Student: The target is the archaeal small ribosomal subunit protein eS6.

Target sequence: MPKASVVKIVVSDPKSGKAIQIETKEPQWLYGKKIGDTIDGSKIGLDGYELKITGGSDIAGFPMRKEVEGAVRKKIWWWVDKRMRVKKTVYGNTISDEIVQVNTVIVKYGEKPFEEIYNEFKSNKQ

Starting binder: SLYEEYRRLYQELRRLLVEVVGYSEEEARRFLAEFLGGPGISEEKIEDMREFIRALREYRRRLRQ

Co-folded model of the target and the binder:
């Protein structure tokens, strides 16, 4: 039984600095993919686009970390000051059914300009 | 509620980071954004925040000595 039935995919355009948020209701195609992997934009209606996974968040709100291997929660040391560190909970680099948000950046553009897609997204949100 | 507890703990963390560690308000906000991650609120996140507060208070005691 999947813990997250809907996943939000944030698509960030490095050229314009704009981003859109697209939901996928059958997120199983994301499972097993890792931070750094490229995904096919056609899976979310962005034909010709390629997106690189940069991060995400699990259902509990913990951030994914590239340097932590696997689909697991783990406490890591986080330095606050020269003489102080704290343990924080993170999620590993691998997408599972516990992930509710996946952050991506555009690495290959399709024929439809992102600005046009962005404007359509904002119009349809009304 | 979890939201009210989260908000209370967030303000305490912000205050401690500024007053004890010496962060600016902006530095504290950026640090907490990284520490807390996404917008989700959960009992697990609340417990991480409480652990952080306890650690900051212990650090404060060491500095006062």
């Amino acid at each position: 039984m999947p813990k997250a039935s809907v996943v939000k995919i944030v698509v960030s355009d490095p050229k314009s600095g704009k981003a859109i948020q697209i939901e996928t209701k059958e997120p199983q195609w994301l499972y097993g993919k890792k931070i750094g992997d490229t995904i096919d934009g056609s899976k979310i209606g962005l034909d010709g686009y390629e997106l690189k996974i940069t991060g995400g968040s699990d259902i509990a709100g913990f951030p994914m970390r590239k340097e932590v291997e696997g689909a697991v929660r783990k406490k890591i040391w986080w330095w606050v000051d020269k003489r102080m560190r704290v343990k924080k909970t993170v999620y590993g680099n691998t997408i599972s059914d516990e992930i509710v948000q996946v952050n991506t950046v555009i690495v290959k553009y399709g024929e439809k300009p992102f600005e046009e897609i962005y404007n359509e997204f904002k119009s349809n949100k009304q | 509620s979890l939201y009210e507890e989260y908000r209370r703990l967030y303000q305490e963390l912000r205050r401690l980071l500024v007053e004890v560690v010496g962060y600016s308000e902006e530095e504290a906000r950026r640090f907490l954004a990284e520490f807390l991650g996404g917008p989700g609120i959960s009992e697990e996140k609340i417990e991480d925040m409480r652990e952080f507060i306890r650690a900051l208070r212990e650090y404060r005691r060491r500095l006062r000595q």

Tutor: All structures and binding outcomes here are computed rather than measured, so experiments might disagree.

Student: Does the mutation F52L make a better binder than the starting sequence?

Tutor: No, they are predicted to be on par, so F52 stays. In binder helix 3, it rests against target V80 and V86. The smaller leucine reaches only V86, but binder F35 gains contact with target W78, which may compensate.

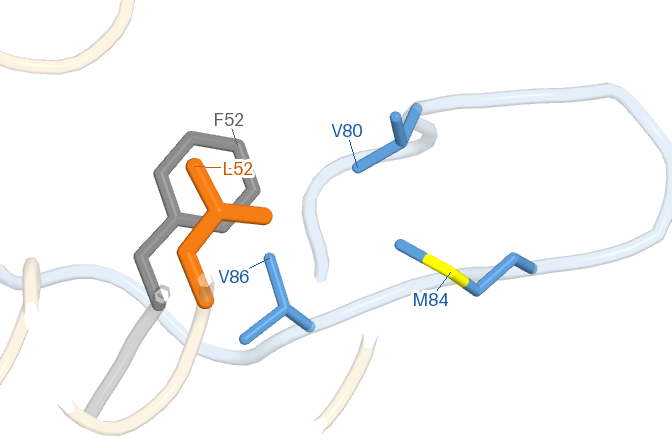
F52L beside target V80, M84 and V86, with the old side chain gray, the new one orange and target residues blue. Throughout, dashed lines are the polar contacts of just the one model drawn; only those that persist from model to model count as bonds in the text.

Student: Is R62D harmful or helpful to the complex?

Tutor: Neither; it is modelled as roughly neutral and is not kept. Neither residue at this helix 3 position holds a lasting target contact, which probably explains why reversing the charge matters little.

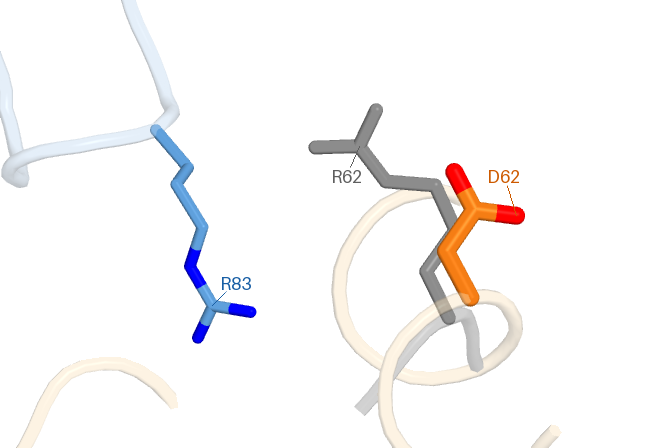
R62D with target R83.

Student: Should E44R go into affinity maturation?

Tutor: No, it is predicted to undermine binding. E44, in binder helix 3, lies against target F62, while the arginine variant cannot be placed reliably. A positive charge may be unwelcome near target R73.

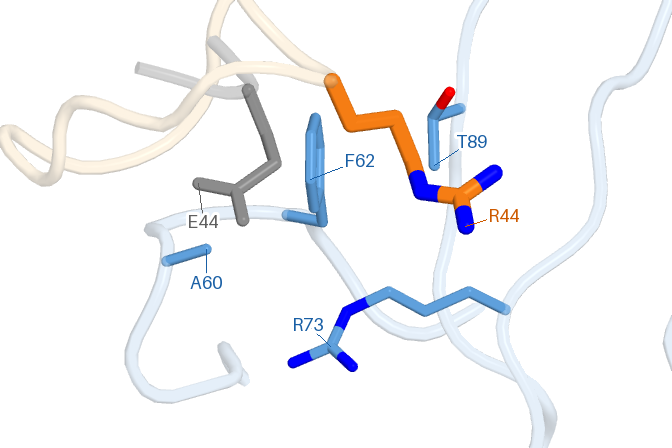
E44R with target A60, F62, R73 and T89.

Student: Could V21G cost the binder some grip?

Tutor: Yes, the predicted grip loosens. V21, in binder helix 1, sits against target V80 and D81, and with glycine the binding arrangement is uncertain. Removing the side chain probably sacrifices that packing and may destabilize the helix.

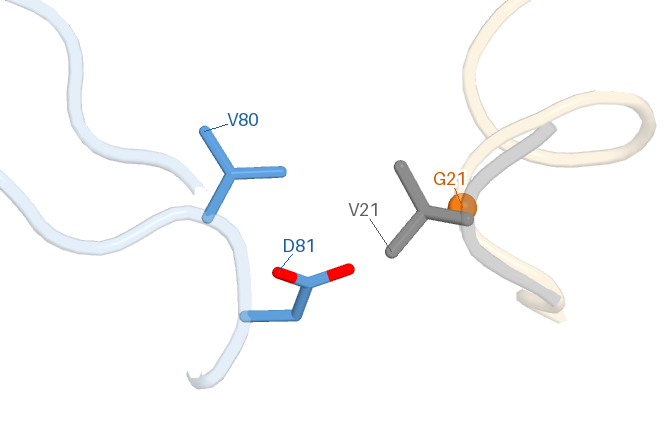
V21G with target V80 and D81.

Student: Could Y59R weaken the interaction?

Tutor: Unlikely; it is expected to strengthen it. Y59, in binder helix 3, hydrogen-bonds to target D81 and leans on R83 and M84. Arginine instead forms a salt bridge with D81, which seems to outweigh having the target's positive R83 nearby. This variant becomes the parent sequence.

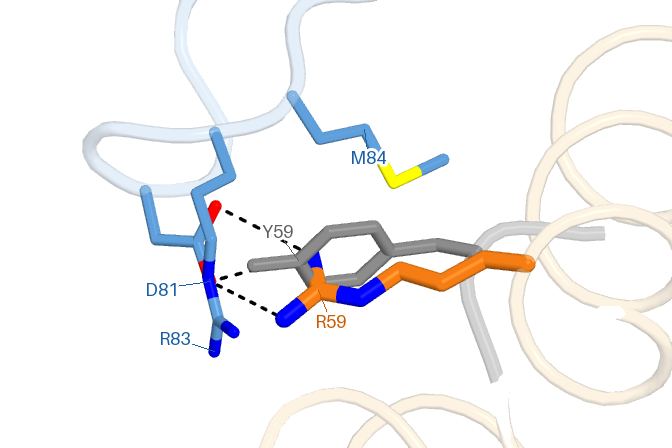
Y59R with target D81, R83 and M84.

Student: Is the I41V+S42A variant a better binder than the parent sequence?

Tutor: Yes, it is predicted to be better, and both loop mutations carry forward. Binder position 41 only grazes target A60 before and after. S42 packs against A60, whereas alanine just brushes it and target R73. Elsewhere, binder F35 gains contact with target W78, and binder E51 loses its salt bridge to target K75. These shifts do not clearly explain the gain, and neither mutation can be credited alone.

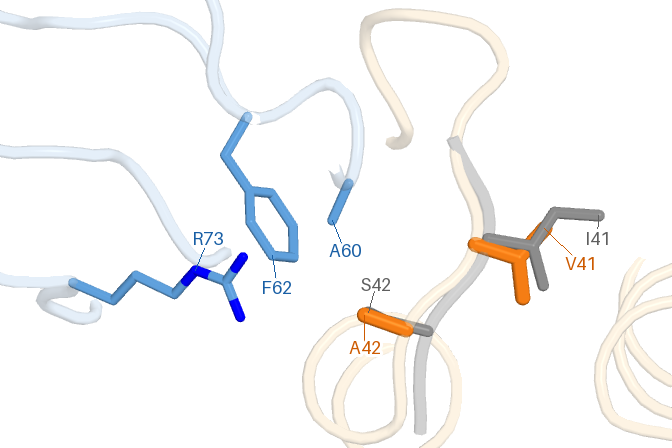
I41V+S42A with target A60, F62 and R73.

Student: Is L2A+E44L harmful or helpful?

Tutor: Harmful, by the prediction. Binder position 2, in helix 1, has no lasting target contact either way. E44 now forms a salt bridge with target R73; leucine gives that up while touching target M1, A60 and F62. The lost charge pairing is a plausible cause, though L2A may contribute.

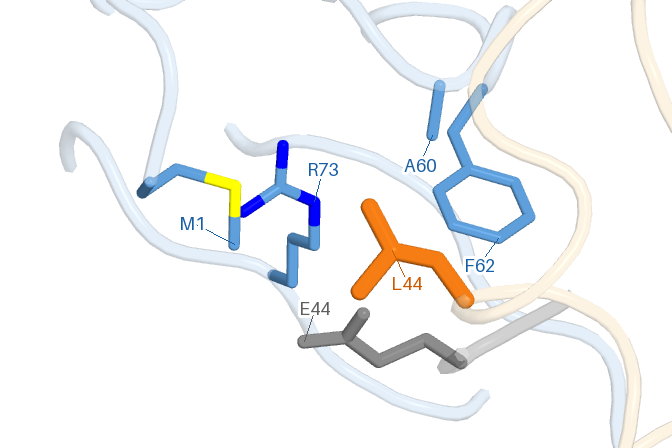
E44L with target M1, A60, F62 and R73.

Student: Should V21Y go into affinity maturation?

Tutor: Yes, it is predicted to boost binding, and it joins the parent sequence. Tyrosine keeps valine's contacts with target V80 and D81, reaches M84 and hydrogen-bonds to D81. Its larger ring and polar tip apparently outweigh two losses: binder Y23's hydrogen bond to the target V80 backbone, and binder L56's contact with M84.

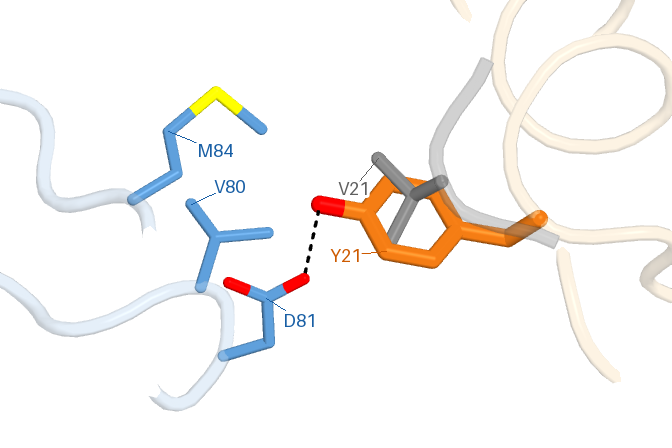
V21Y with target V80, D81 and M84.

Student: Could A55R cost the binder some grip?

Tutor: No, the modelled grip stays about as before, so A55 remains. This helix 3 alanine hardly reaches target M84 and V86. Arginine packs against both and hydrogen-bonds to the target R85 backbone. However, binder Y21 loses M84 and binder F35 loses its backbone hydrogen bond to target K88, so the changes may cancel.

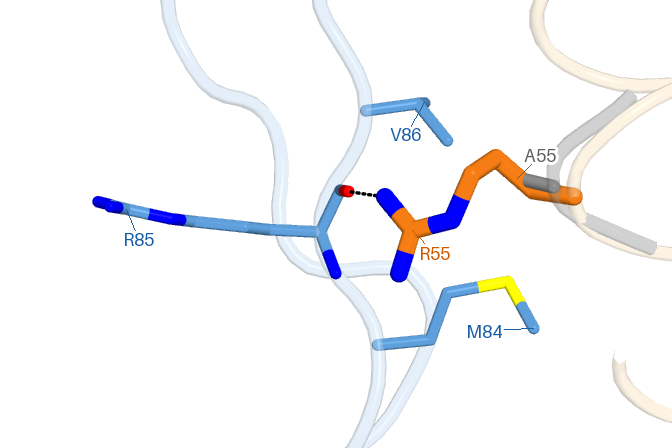
A55R with target M84, R85 and V86.

Student: Could E44M weaken the interaction?

Tutor: Yes, it is predicted to weaken it greatly. Binder E44 contacts target F62, R73 and T89. Methionine lies against A60, F62 and R73 but cannot form glutamate's salt bridge with R73. Nonpolar contact seems a poor substitute for that pairing.

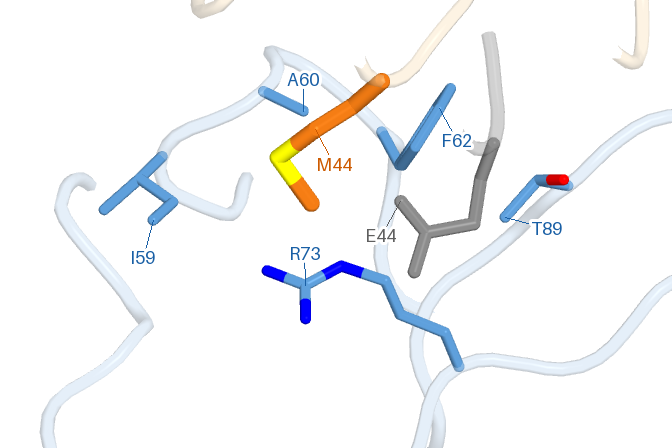
E44M with target I59, A60, F62, R73 and T89.

Student: Does K45W make a better binder than the parent sequence?

Tutor: No, a far poorer one is predicted. K45, in binder helix 3, hydrogen-bonds to the target A60 backbone and lies along F62. Tryptophan loses both contacts and merely skims target G61. A slender, flexible amine probably suits this target loop better than a bulky ring.

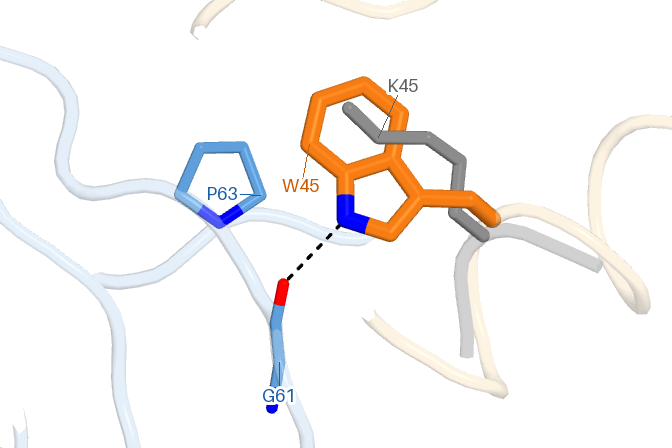
K45W with target G61 and P63, the old binder overlaid on the new pose.

Student: Is E34N harmful or helpful?

Tutor: Neither; it is computed to be roughly neutral, and E34 stays. Asparagine at this helix 2 position loses contact with target W78 but keeps the backbone hydrogen bond to target K88, suggesting that the glutamate side chain adds little.

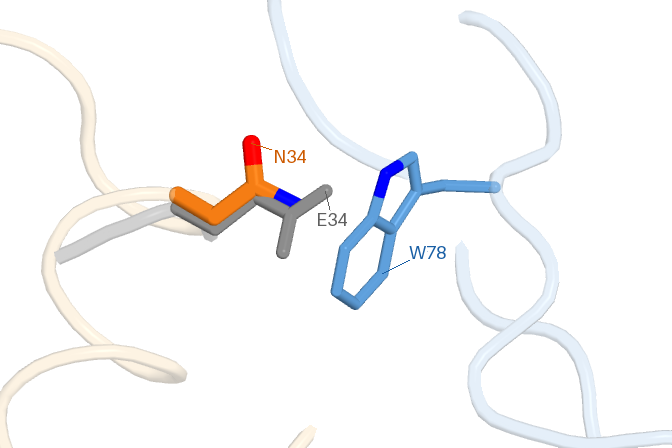
E34N with target W78.

Student: Should E44K go into affinity maturation?

Tutor: No, it is expected to undermine binding. Lysine still touches target F62 but loses R73 and T89, salt bridge included. Every replacement tried here removes the negative charge, which points to that charge as the useful feature.

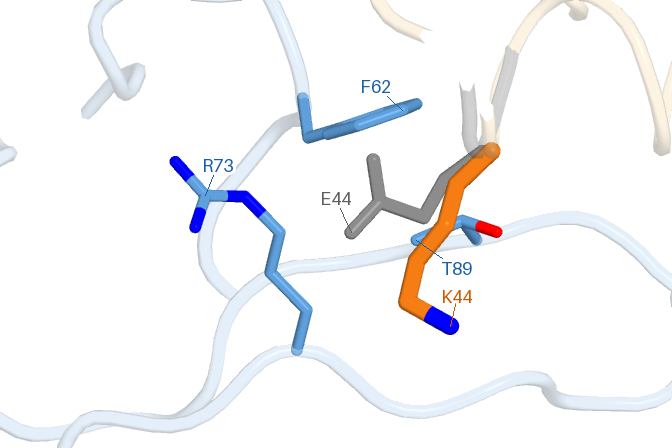
E44K with target F62, R73 and T89.

Student: Could E47D+F52N cost the binder some grip?

Tutor: Yes, the predicted grip loosens sharply. In the parent sequence's helix 3, E47 forms a salt bridge with target K75, and F52 covers target V80 and V86. The variant has no dependable placement. Aspartate may be too short, and asparagine too polar for the valines, but their effects cannot be separated.

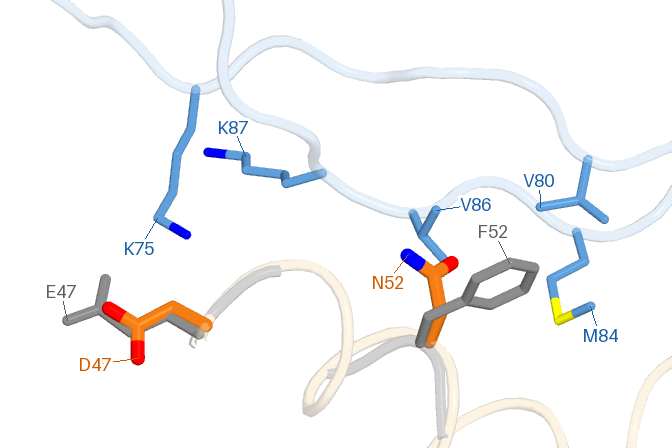
E47D+F52N overlaid on the earlier design's pose, with target K75, V80, M84, V86 and K87.

Student: Could F35I weaken the interaction?

Tutor: Yes, weaker binding is predicted. F35, in binder helix 2, spans target W78, V86 and K88 and makes a backbone hydrogen bond to K88. Isoleucine retains only W78, and binder E44 and D48 lose packing against target T89. The shorter, branched side chain probably cannot cover these strands as the ring does.

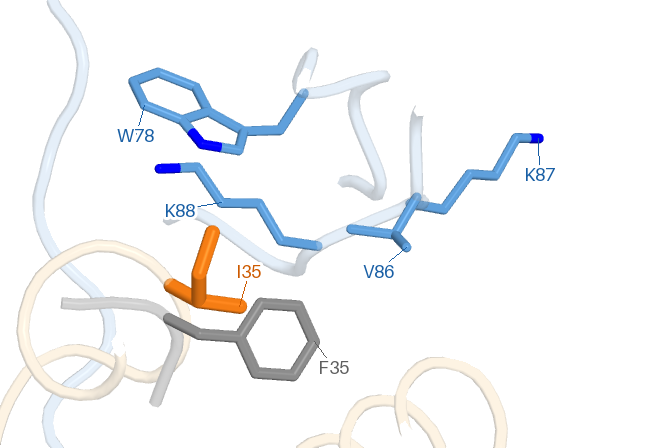
F35I with target W78, V86, K87 and K88.

Student: Is the G40I variant a better binder than the parent sequence?

Tutor: No, it is predicted to be much poorer. G40, in the binder's loop, lightly touches target I59 and A60. Isoleucine settles against A60, while binder F35 loses its backbone hydrogen bond to target K88. The contacts hardly explain so large a drop; the loop may need glycine's flexibility.

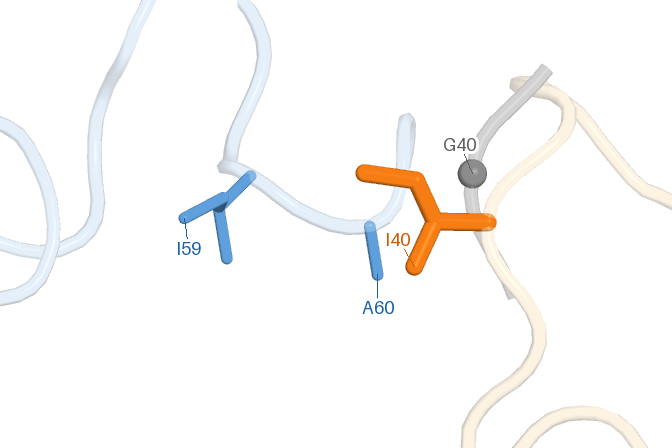
G40I with target I59 and A60.

Student: Which design comes out best overall?

Tutor: The one carrying V21Y+I41V+S42A+Y59R. It is predicted to bind far better than the starting binder, with a confidently modelled interface.

Final binder: SLYEEYRRLYQELRRLLVEVYGYSEEEARRFLAEFLGGPGVAEEKIEDMREFIRALRERRRRLRQ

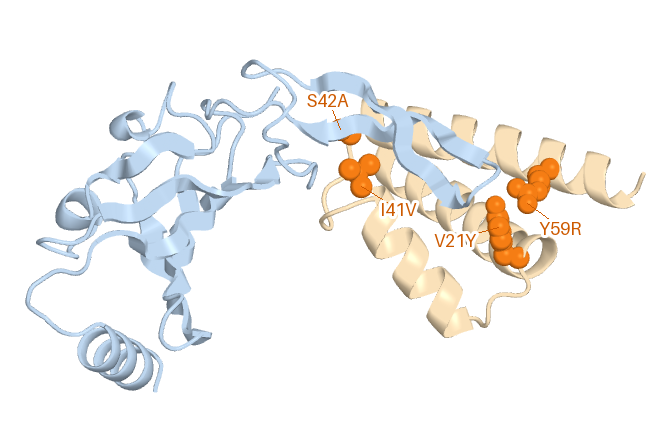
The whole final complex, with the target pale blue, the binder pale orange and side chains that differ from the start as orange spheres.

Student: What does this target want from a binder?

Tutor: The predictions favor aromatic side chains over the target's strands: binder Y21, F31, F35 and F52 together cover target W78, V80, M84 and V86, although leucine is tolerated at 52 in the starting binder. Target D81 suits a hydrogen bond from binder Y21 and a salt bridge from binder R59.

They also favor acidic residues facing the target's positive charges, with binder E44 opposite R73, and binder E47 and D48 opposite K75. Binder K45 and G38 hydrogen-bond to the backbone of the target's loop, and the binder's own loop fares best with G40 and the V41 and A42 pair.

They argue against neutral or positive residues at binder position 44, glycine at 21, isoleucine at 35 or 40, tryptophan at 45, and E47D+F52N together. Added contacts, as with A55R, need not improve predicted binding when existing ones are lost.